Tuning a minibinder against a PolC-type DNA polymerase III

The starting design is a 66-residue minibinder that rests its first and third helices against a Corynebacterium protein, DNA polymerase III PolC-type. The target sequence may represent just one domain. Every structure and binding outcome described here comes from computation, not from experiment.

Target sequence: MFGLFQSKPKPTGALAQMPPWPAPSTPLDQLNLLAVDIETTGFDAKRDHLISIGWVPINGGEIQLSGAGYTVVKSEHTVGESATIHQLTDAMVAQGLEQQAALEAFLAALESRVLLAHFASLETSFLDVLCQKYFNAPLRAPVVDTFALERRHMERMGTYPRGEDLRLARVRERYGLPWYGNHNALSDALACAELYLALRVHTKANTLKALHNSQP

Starting binder: MVDYRRAETVTEAIEALRDSPELRAQLGQPDPVPPDAPPELREELRERWMEASFDFLLEWDDERRR

Folding the sequences together gives this model.
Amino acid sequence: MFGLFQSKPKPTGALAQMPPWPAPSTPLDQLNLLAVDIETTGFDAKRDHLISIGWVPINGGEIQLSGAGYTVVKSEHTVGESATIHQLTDAMVAQGLEQQAALEAFLAALESRVLLAHFASLETSFLDVLCQKYFNAPLRAPVVDTFALERRHMERMGTYPRGEDLRLARVRERYGLPWYGNHNALSDALACAELYLALRVHTKANTLKALHNSQP
Amino acid sequence: MVDYRRAETVTEAIEALRDSPELRAQLGQPDPVPPDAPPELREELRERWMEASFDFLLEWDDERRR
Repeated sequence: MFGLFQSKPKPTGALAQMPPWPAPSTPLDQLNLLAVDIETTGFDAKRDHLISIGWVPINGGEIQLSGAGYTVVKSEHTVGESATIHQLTDAMVAQGLEQQAALEAFLAALESRVLLAHFASLETSFLDVLCQKYFNAPLRAPVVDTFALERRHMERMGTYPRGEDLRLARVRERYGLPWYGNHNALSDALACAELYLALRVHTKANTLKALHNSQP
Repeated sequence: MVDYRRAETVTEAIEALRDSPELRAQLGQPDPVPPDAPPELREELRERWMEASFDFLLEWDDERRR
């Protein structure tokens, strides 16, 4: 059983050059994160395609809009189908980055940051497939998931939400955050970043490790 | 009968939904967009599939609770 005893695959390229992730002992007021949202043609990372990535950095307790980014990813699908699904024009899709270049831009933004997302398993499933394809290893970033944090918070308060109650817009409404009418990967990444800062006010966790232990 | 609760990842869960007409029938879910769907209907059918798929993923996440 050769594969069972092999060490973890060694990343290559841009993934191999990533600096260390934040330590579990990092205090939240010093913790750097990257809020991330993706748009895809579906939810099956093996068969569906990544269309765009948006990101917004958080340094400690502050959103860093100067580091925010958004990229459209070129797809092997017809341009018309992609434009229809996400209201992107053919010109916008034609100016998208190749998959590897888009992934590298994202990885540069993620350096020394925790990946932050709402229902983060979707983001990590697609990012892991791309990292495996181009860099021989999954991403392996530490992850904070605002969906999971809110579920845990509500359960501690004696409320047992269903997944529908935990959709990003629903949670933001409960925290009095504004509704944004135009949803793309960048605006949804910003919405996730804002939600994290609101959730953080109510947590007893003071380090990354403690925050991970409060997730389900 | 496919037990989607055994899925450990989003990808495994969504593949179970895509690959099992029996599961979709049990859950009242639409079918995936057929490859020969008329072009004028493909966007609507895709939207329905994606909405149903996300609802399914939320239910899957609920059901596999620790």

The binder's third helix supplies most of the interface. Its Met50, Ser53, Phe54 and Leu57 gather around the target's Phe43, and the last two also touch target Phe119. Further along, binder Leu58 meets target Phe147, while the binder's acidic Asp55, Glu59, Asp61 and Asp62 pair with target arginines 151, 162 and 167. The first helix lies against the target loop that runs from Phe43 to Arg47.

Each variant is made from the best design so far, called the baseline, and is compared with it.

The first swap is Thr11→Trp, in the first helix, where the threonine rests against target Lys46. It is predicted to be very harmful, and the binder no longer has a reliable position on the target. The large indole ring may not fit beside this loop, though there are no trustworthy new contacts to confirm that.

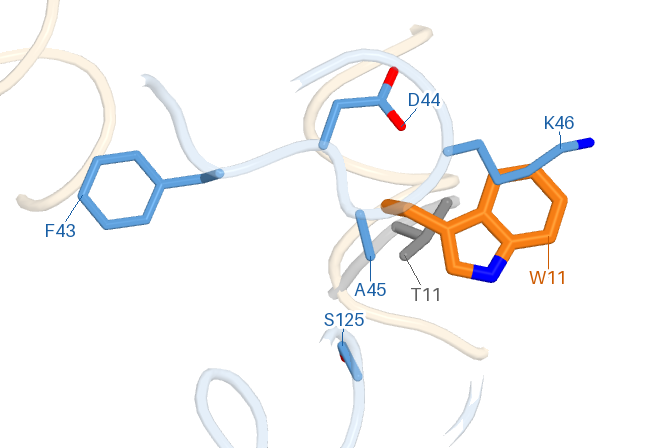
Thr11→Trp near target Asp44 and Lys46, with the old side chain in gray, the new one in orange and target residues in blue. Each close-up shows one of several predicted models, with close polar atoms joined by dashes; only those that persist from model to model count as bonds in the text.

Ile14→Arg/Leu58→Lys changes both contacting helices. Ile14 touches target Phe43 and Asp44, while Leu58 sits against target Phe147, Gly163 and Arg167. The modelled interaction gets much weaker, and no dependable complex emerges. Both swaps put a positive charge where a hydrophobic side chain met an aromatic ring, so either or both could be responsible.

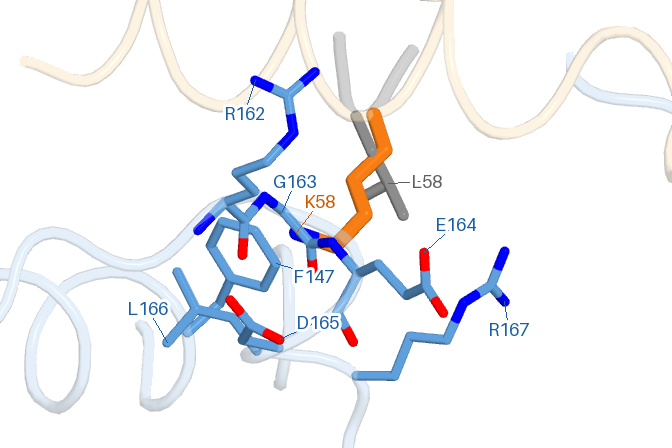
Leu58→Lys, overlaid on the earlier design's pose, near target Phe147, Gly163 and Arg167.

Leu58→Phe puts an aromatic ring in place of that same leucine, between target Phe147, Gly163 and Arg167. The calculation disfavors it. The ring keeps those partners and adds target Phe119, but binder Phe54 loses its own contact with Phe119. Binder Asp62 also loses touch with target Arg162 and gives up a hydrogen bond to the backbone of target Gly163. The larger side chain seems to gain its contact at its neighbors' expense.

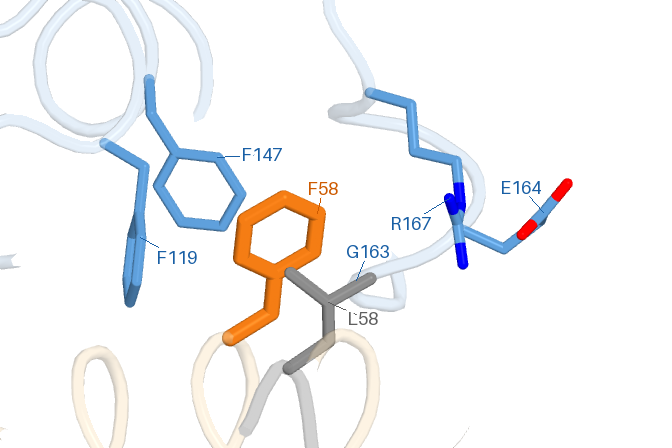
Leu58→Phe among target Phe119, Phe147, Gly163 and Arg167.

Glu15→Asp shortens an acidic side chain that forms a salt bridge with target Lys46 while lying against the negatively charged target Asp44. This is predicted to be harmful. Asp15 loses the salt bridge and the packing, yet stays near Asp44. With one carbon fewer, it probably keeps the repulsion without reaching the lysine that offset it.

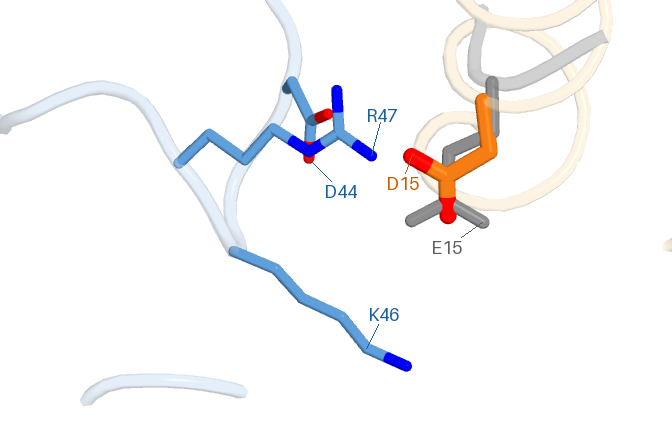
Glu15→Asp beside target Asp44, Lys46 and Arg47.

Leu57→Thr alters a third-helix residue that touches both Phe43 and Phe119 of the target. The calculation strongly disfavors the variant and cannot place it with confidence. Threonine is shorter, more polar and less suited to a helix than leucine, so it likely fills the space by the two rings poorly.

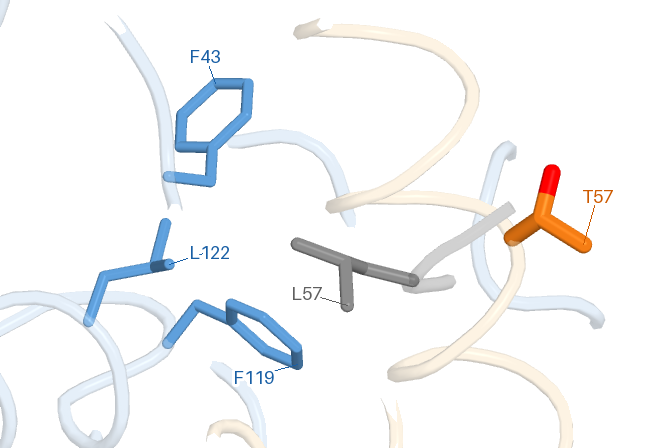
Leu57→Thr, overlaid on the earlier design's pose, with target Phe43, Phe119 and Leu122.

In Arg46→Glu/Ser53→Leu, one swap reverses the charge of a residue touching target Ile85, and the other enlarges a residue touching target Phe43. Together they are predicted to be very harmful, leaving the binding arrangement uncertain. Leucine may crowd Phe43 where serine fits, but its effect cannot be separated from the charge reversal.

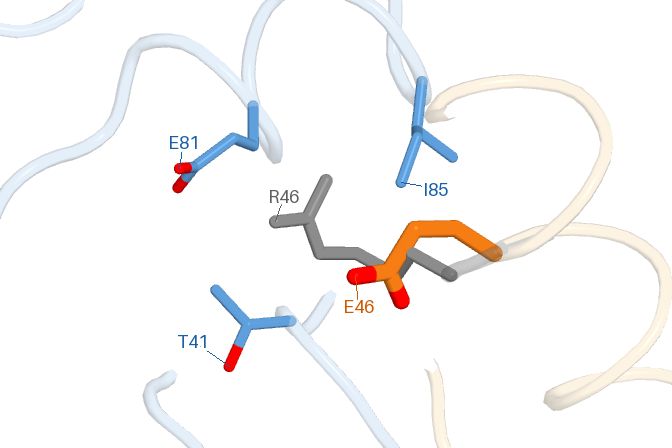
Arg46→Glu with target Thr41, Glu81 and Ile85.

Asp61→Leu replaces an aspartate that lies against target Phe119 and forms a salt bridge with target Arg151. The modelled interaction gets weaker, and the binder's placement becomes unreliable. Leucine might suit the aromatic neighbor, but it cannot pair with the arginine, which suggests that the charge matters here.

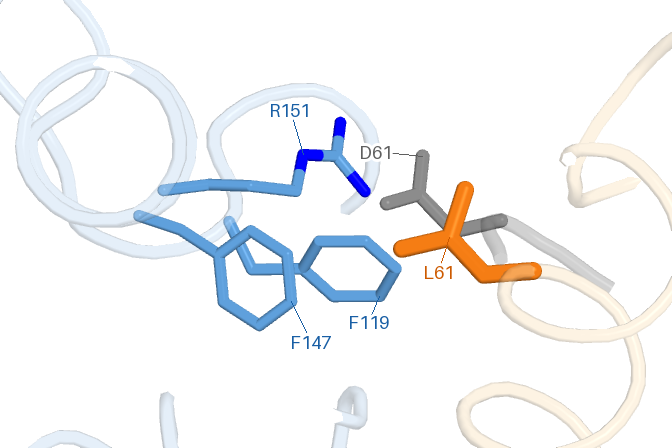
Asp61→Leu near target Phe119, Phe147 and Arg151.

One residue along, Asp62→Asn turns an acid into an amide of nearly the same size. The aspartate forms a salt bridge with target Arg151, touches target Arg162 and hydrogen-bonds to the backbone of target Gly163. The swap is predicted to be helpful and becomes part of the baseline.

Asn62 hydrogen-bonds to the target's Arg151 and to the backbone of its Pro161. An amide can both donate and accept hydrogen bonds, which may suit a spot between an arginine and exposed backbone. Other contacts shift too: binder Val10 reaches target Phe119, and binder Arg46 and Glu59 hydrogen-bond to the target backbone at Thr41 and Gly163, respectively. Meanwhile binder Asp19 loses its salt bridge to target Arg47, and binder Leu58 loses contact with target Arg167.

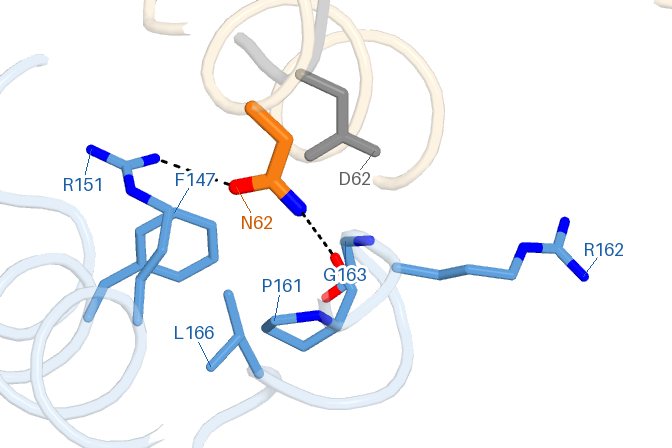
Asp62→Asn with target Arg151, Pro161, Arg162 and Gly163.

Glu15→Gln/Phe54→Tyr removes a charge from the first helix and adds a hydroxyl to the third. In the baseline, Glu15 pairs with target Lys46 close to target Asp44, and Phe54 touches target Phe43, Phe119 and Arg167. The modelled interaction gets stronger, so both swaps are carried forward.

Gln15 gives up the salt bridge but now lies against Asp44 and hydrogen-bonds to it. Tyr54 keeps Phe43 and Arg167 as partners, though not Phe119 in this model, and binder Arg46 loses its hydrogen bond to target Thr41. Relief of the repulsion at Asp44 is a plausible contribution, but this variant alone cannot divide the credit.

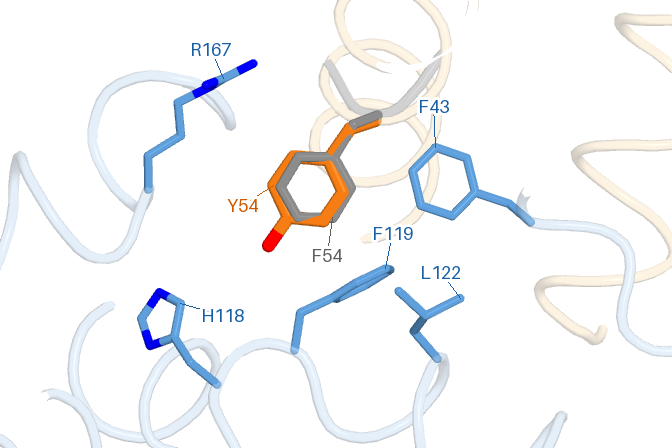
Phe54→Tyr among target Phe43, His118, Phe119 and Arg167.

Gln15→Arg places a positive charge where the glutamine hydrogen-bonds to target Asp44. The calculation favors it, and Arg15 joins Tyr54 and Asn62 in the baseline. The arginine stays against Asp44 and forms a salt bridge with it, while binder Thr11 loses contact with target Lys46. Although the target loop carries both charges, position 15 appears best served by complementing the aspartate.

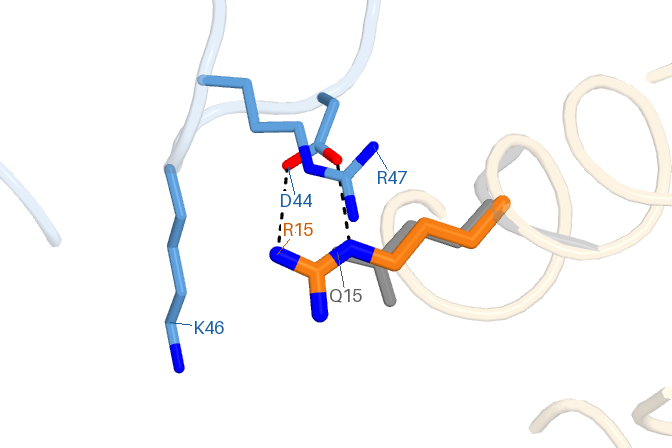
Gln15→Arg beside target Asp44, Lys46 and Arg47.

Near the end of the third helix, Arg65→Phe replaces an arginine that touches target Pro216 and the similarly charged target Arg151. The swap is predicted to be harmful. Phe65 still touches Arg151 but loses Pro216, and a new contact appears between binder Glu43 and target Thr84. The arginine's reach may be worth more than its repulsion costs, so two like charges sitting close together do not always mark something to remove.

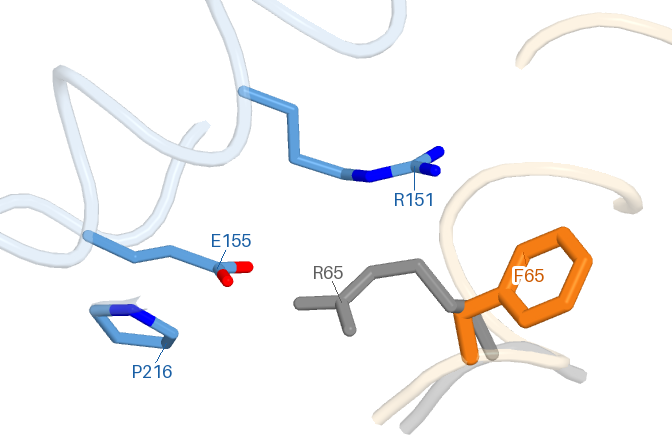
Arg65→Phe with target Arg151, Glu155 and Pro216.

Arg66→Lys keeps the positive charge on the binder's terminal residue, which only grazes target Glu155, Tyr160 and Pro161. The modelled interaction gets weaker. Lys66 makes no consistent contact with the target. Arginine's longer reach and broad tip may help here, though such faint contacts are thin evidence.

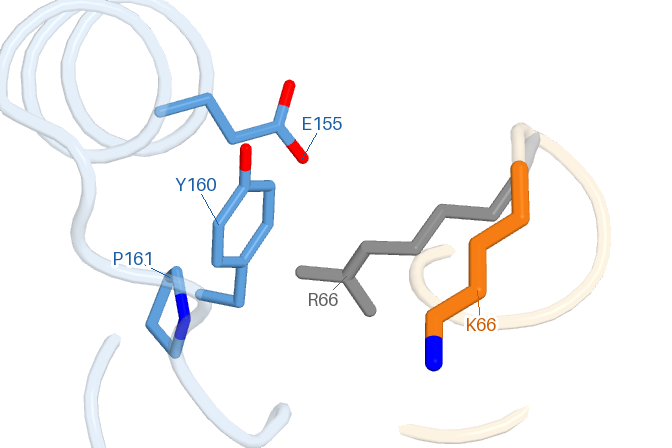
Arg66→Lys near target Glu155, Tyr160 and Pro161.

Arg66→Leu offers a hydrophobic side chain where the arginine brushes those same three target residues. It is disfavored by the calculation. Leucine finds no lasting partner, perhaps because it is too short to use the target's tyrosine and proline from the end of the chain.

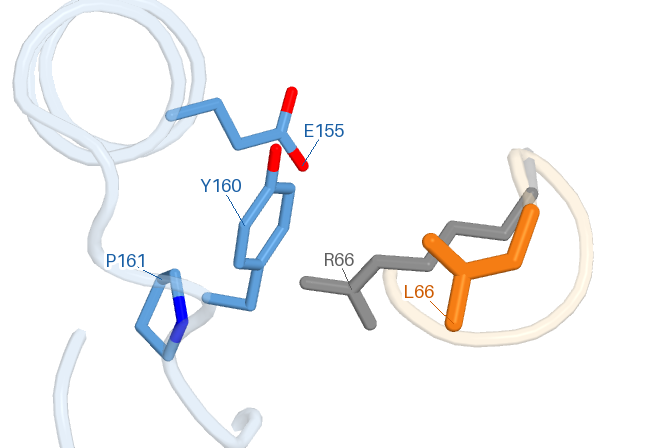
Arg66→Leu near target Glu155, Tyr160 and Pro161.

Arg66→Ala trims that lightly touching arginine to a methyl group. The prediction is that this is harmful. Ala66 retains only a faint contact with target Glu155, and binder Arg65 loses target Pro216. Arginine is thus preferred to a different positive residue, a hydrophobic one and a small one, for reasons the contacts do not fully explain.

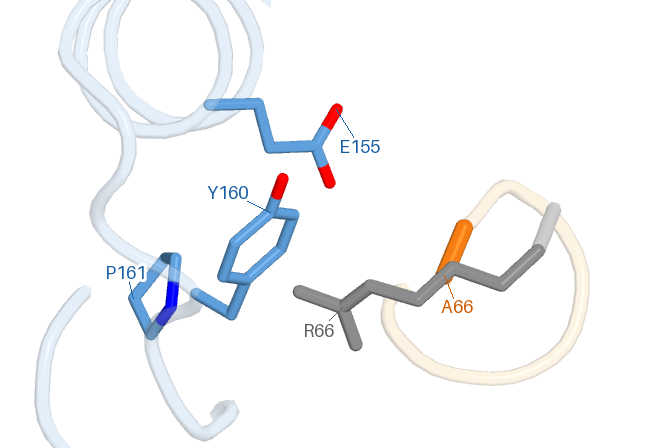
Arg66→Ala near target Glu155, Tyr160 and Pro161.

Earlier in the third helix, Arg42→Tyr changes a residue with no consistent target contact. The swap is predicted to be harmless but brings no clear gain, so the baseline keeps its arginine. Tyr42 does settle against target Ile85. An extra contact this far from the main hydrophobic patch apparently adds little.

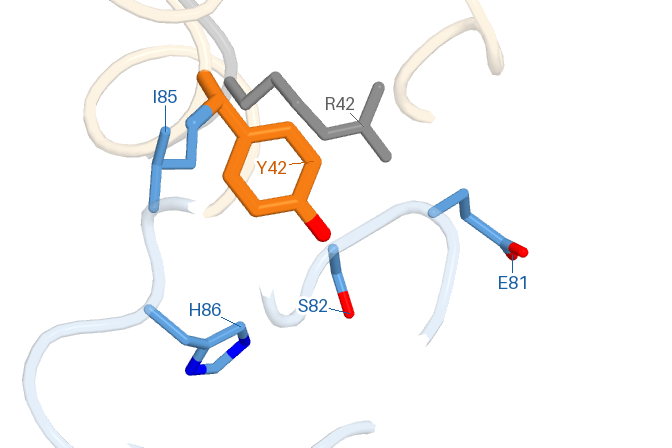
Arg42→Tyr with target Glu81, Ser82, Ile85 and His86.

Leu57→Phe brings an aromatic ring to the spot where leucine touches target Phe43 and Phe119. The modelled interaction gets much weaker, with no convincing bound arrangement. Phenylalanine is hydrophobic too, so its bulk or flat shape is the likely problem. Taken with the threonine variant, this suggests a site closely fitted to leucine.

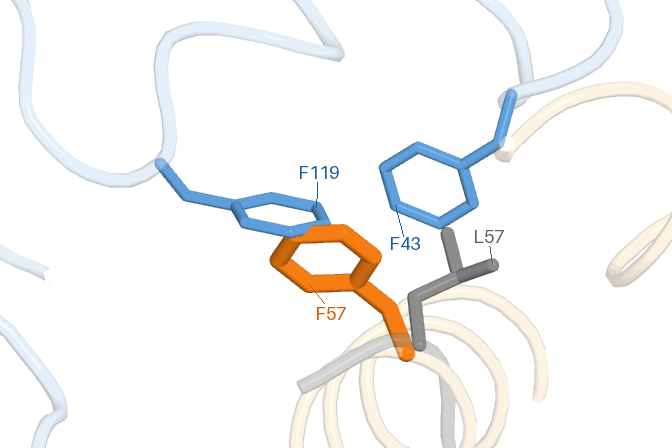
Leu57→Phe, overlaid on the earlier design's pose, with target Phe43 and Phe119.

Asn62→Ala removes the amide that hydrogen-bonds to target Arg151 and the backbone of target Pro161. The calculation disfavors the change. Alanine makes neither bond and only skims the surrounding target residues. That supports the idea that asparagine contributes through its hydrogen bonds, beyond simply lacking aspartate's charge.

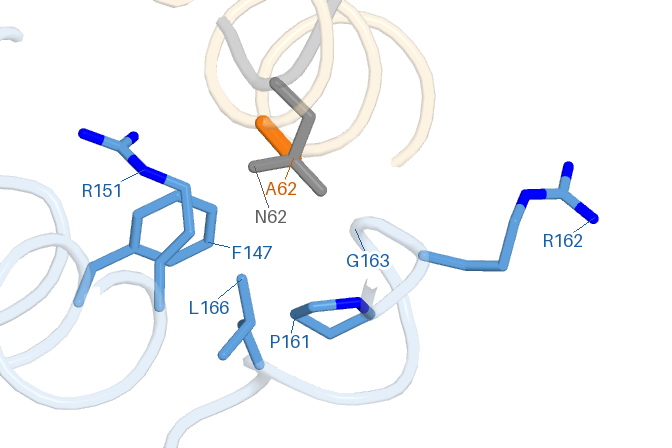
Asn62→Ala among target Phe147, Arg151, Pro161 and Gly163.

Tyr54→Phe restores the starting residue at a position that, in the current baseline model, touches target Phe43, Phe119 and Arg167. This is predicted to be harmful. Phenylalanine touches the same three residues, so the contacts do not explain the difference. The variant does isolate the hydroxyl, however, which first arrived alongside another swap, and shows that the calculation favors it in this background.

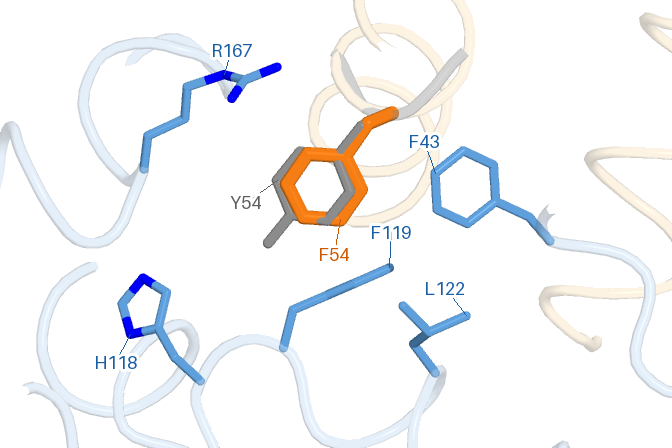
Tyr54→Phe among target Phe43, His118, Phe119 and Arg167.

The best design overall is Glu15→Arg/Phe54→Tyr/Asp62→Asn. Its modelled interaction is much stronger than that of the starting design, and its interface is predicted with confidence.

Final binder: MVDYRRAETVTEAIRALRDSPELRAQLGQPDPVPPDAPPELREELRERWMEASYDFLLEWDNERRR

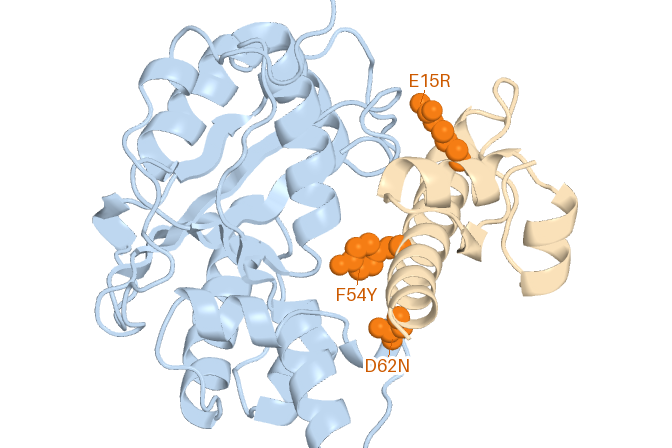
The whole final complex, with the target in pale blue, the binder in pale orange and the side chains that differ from the start as orange spheres.

Against this target, the predictions favor a closely fitted hydrophobic surface over its Phe43, Phe119 and Phe147. The binder builds that surface from Val10, Ile14, Met50, Tyr54, Leu57 and Leu58, with the small Ser53 alongside. Leucine is preferred to both threonine and phenylalanine at position 57 and to phenylalanine at 58, while tyrosine is preferred to phenylalanine at 54.

Around that surface, the predictions favor polar groups matched to their partners. Binder position 15 does best with an arginine facing target Asp44, which binder Arg18 also engages. Binder Asp55 and Asp61 pair with target Arg167 and Arg151, respectively, and position 62 does best with an amide that links Arg151 to the target backbone. The binder's arginines at 65 and 66 are favored over every replacement tried.

The calculations argue against extra bulk at binder positions 11, 57 and 58, an acid at 15, and nonpolar replacements at 61 and 62. They also disfavor positive charges at 14 and 58, and an acid at 46 combined with leucine at 53, although those swaps were tested only in pairs.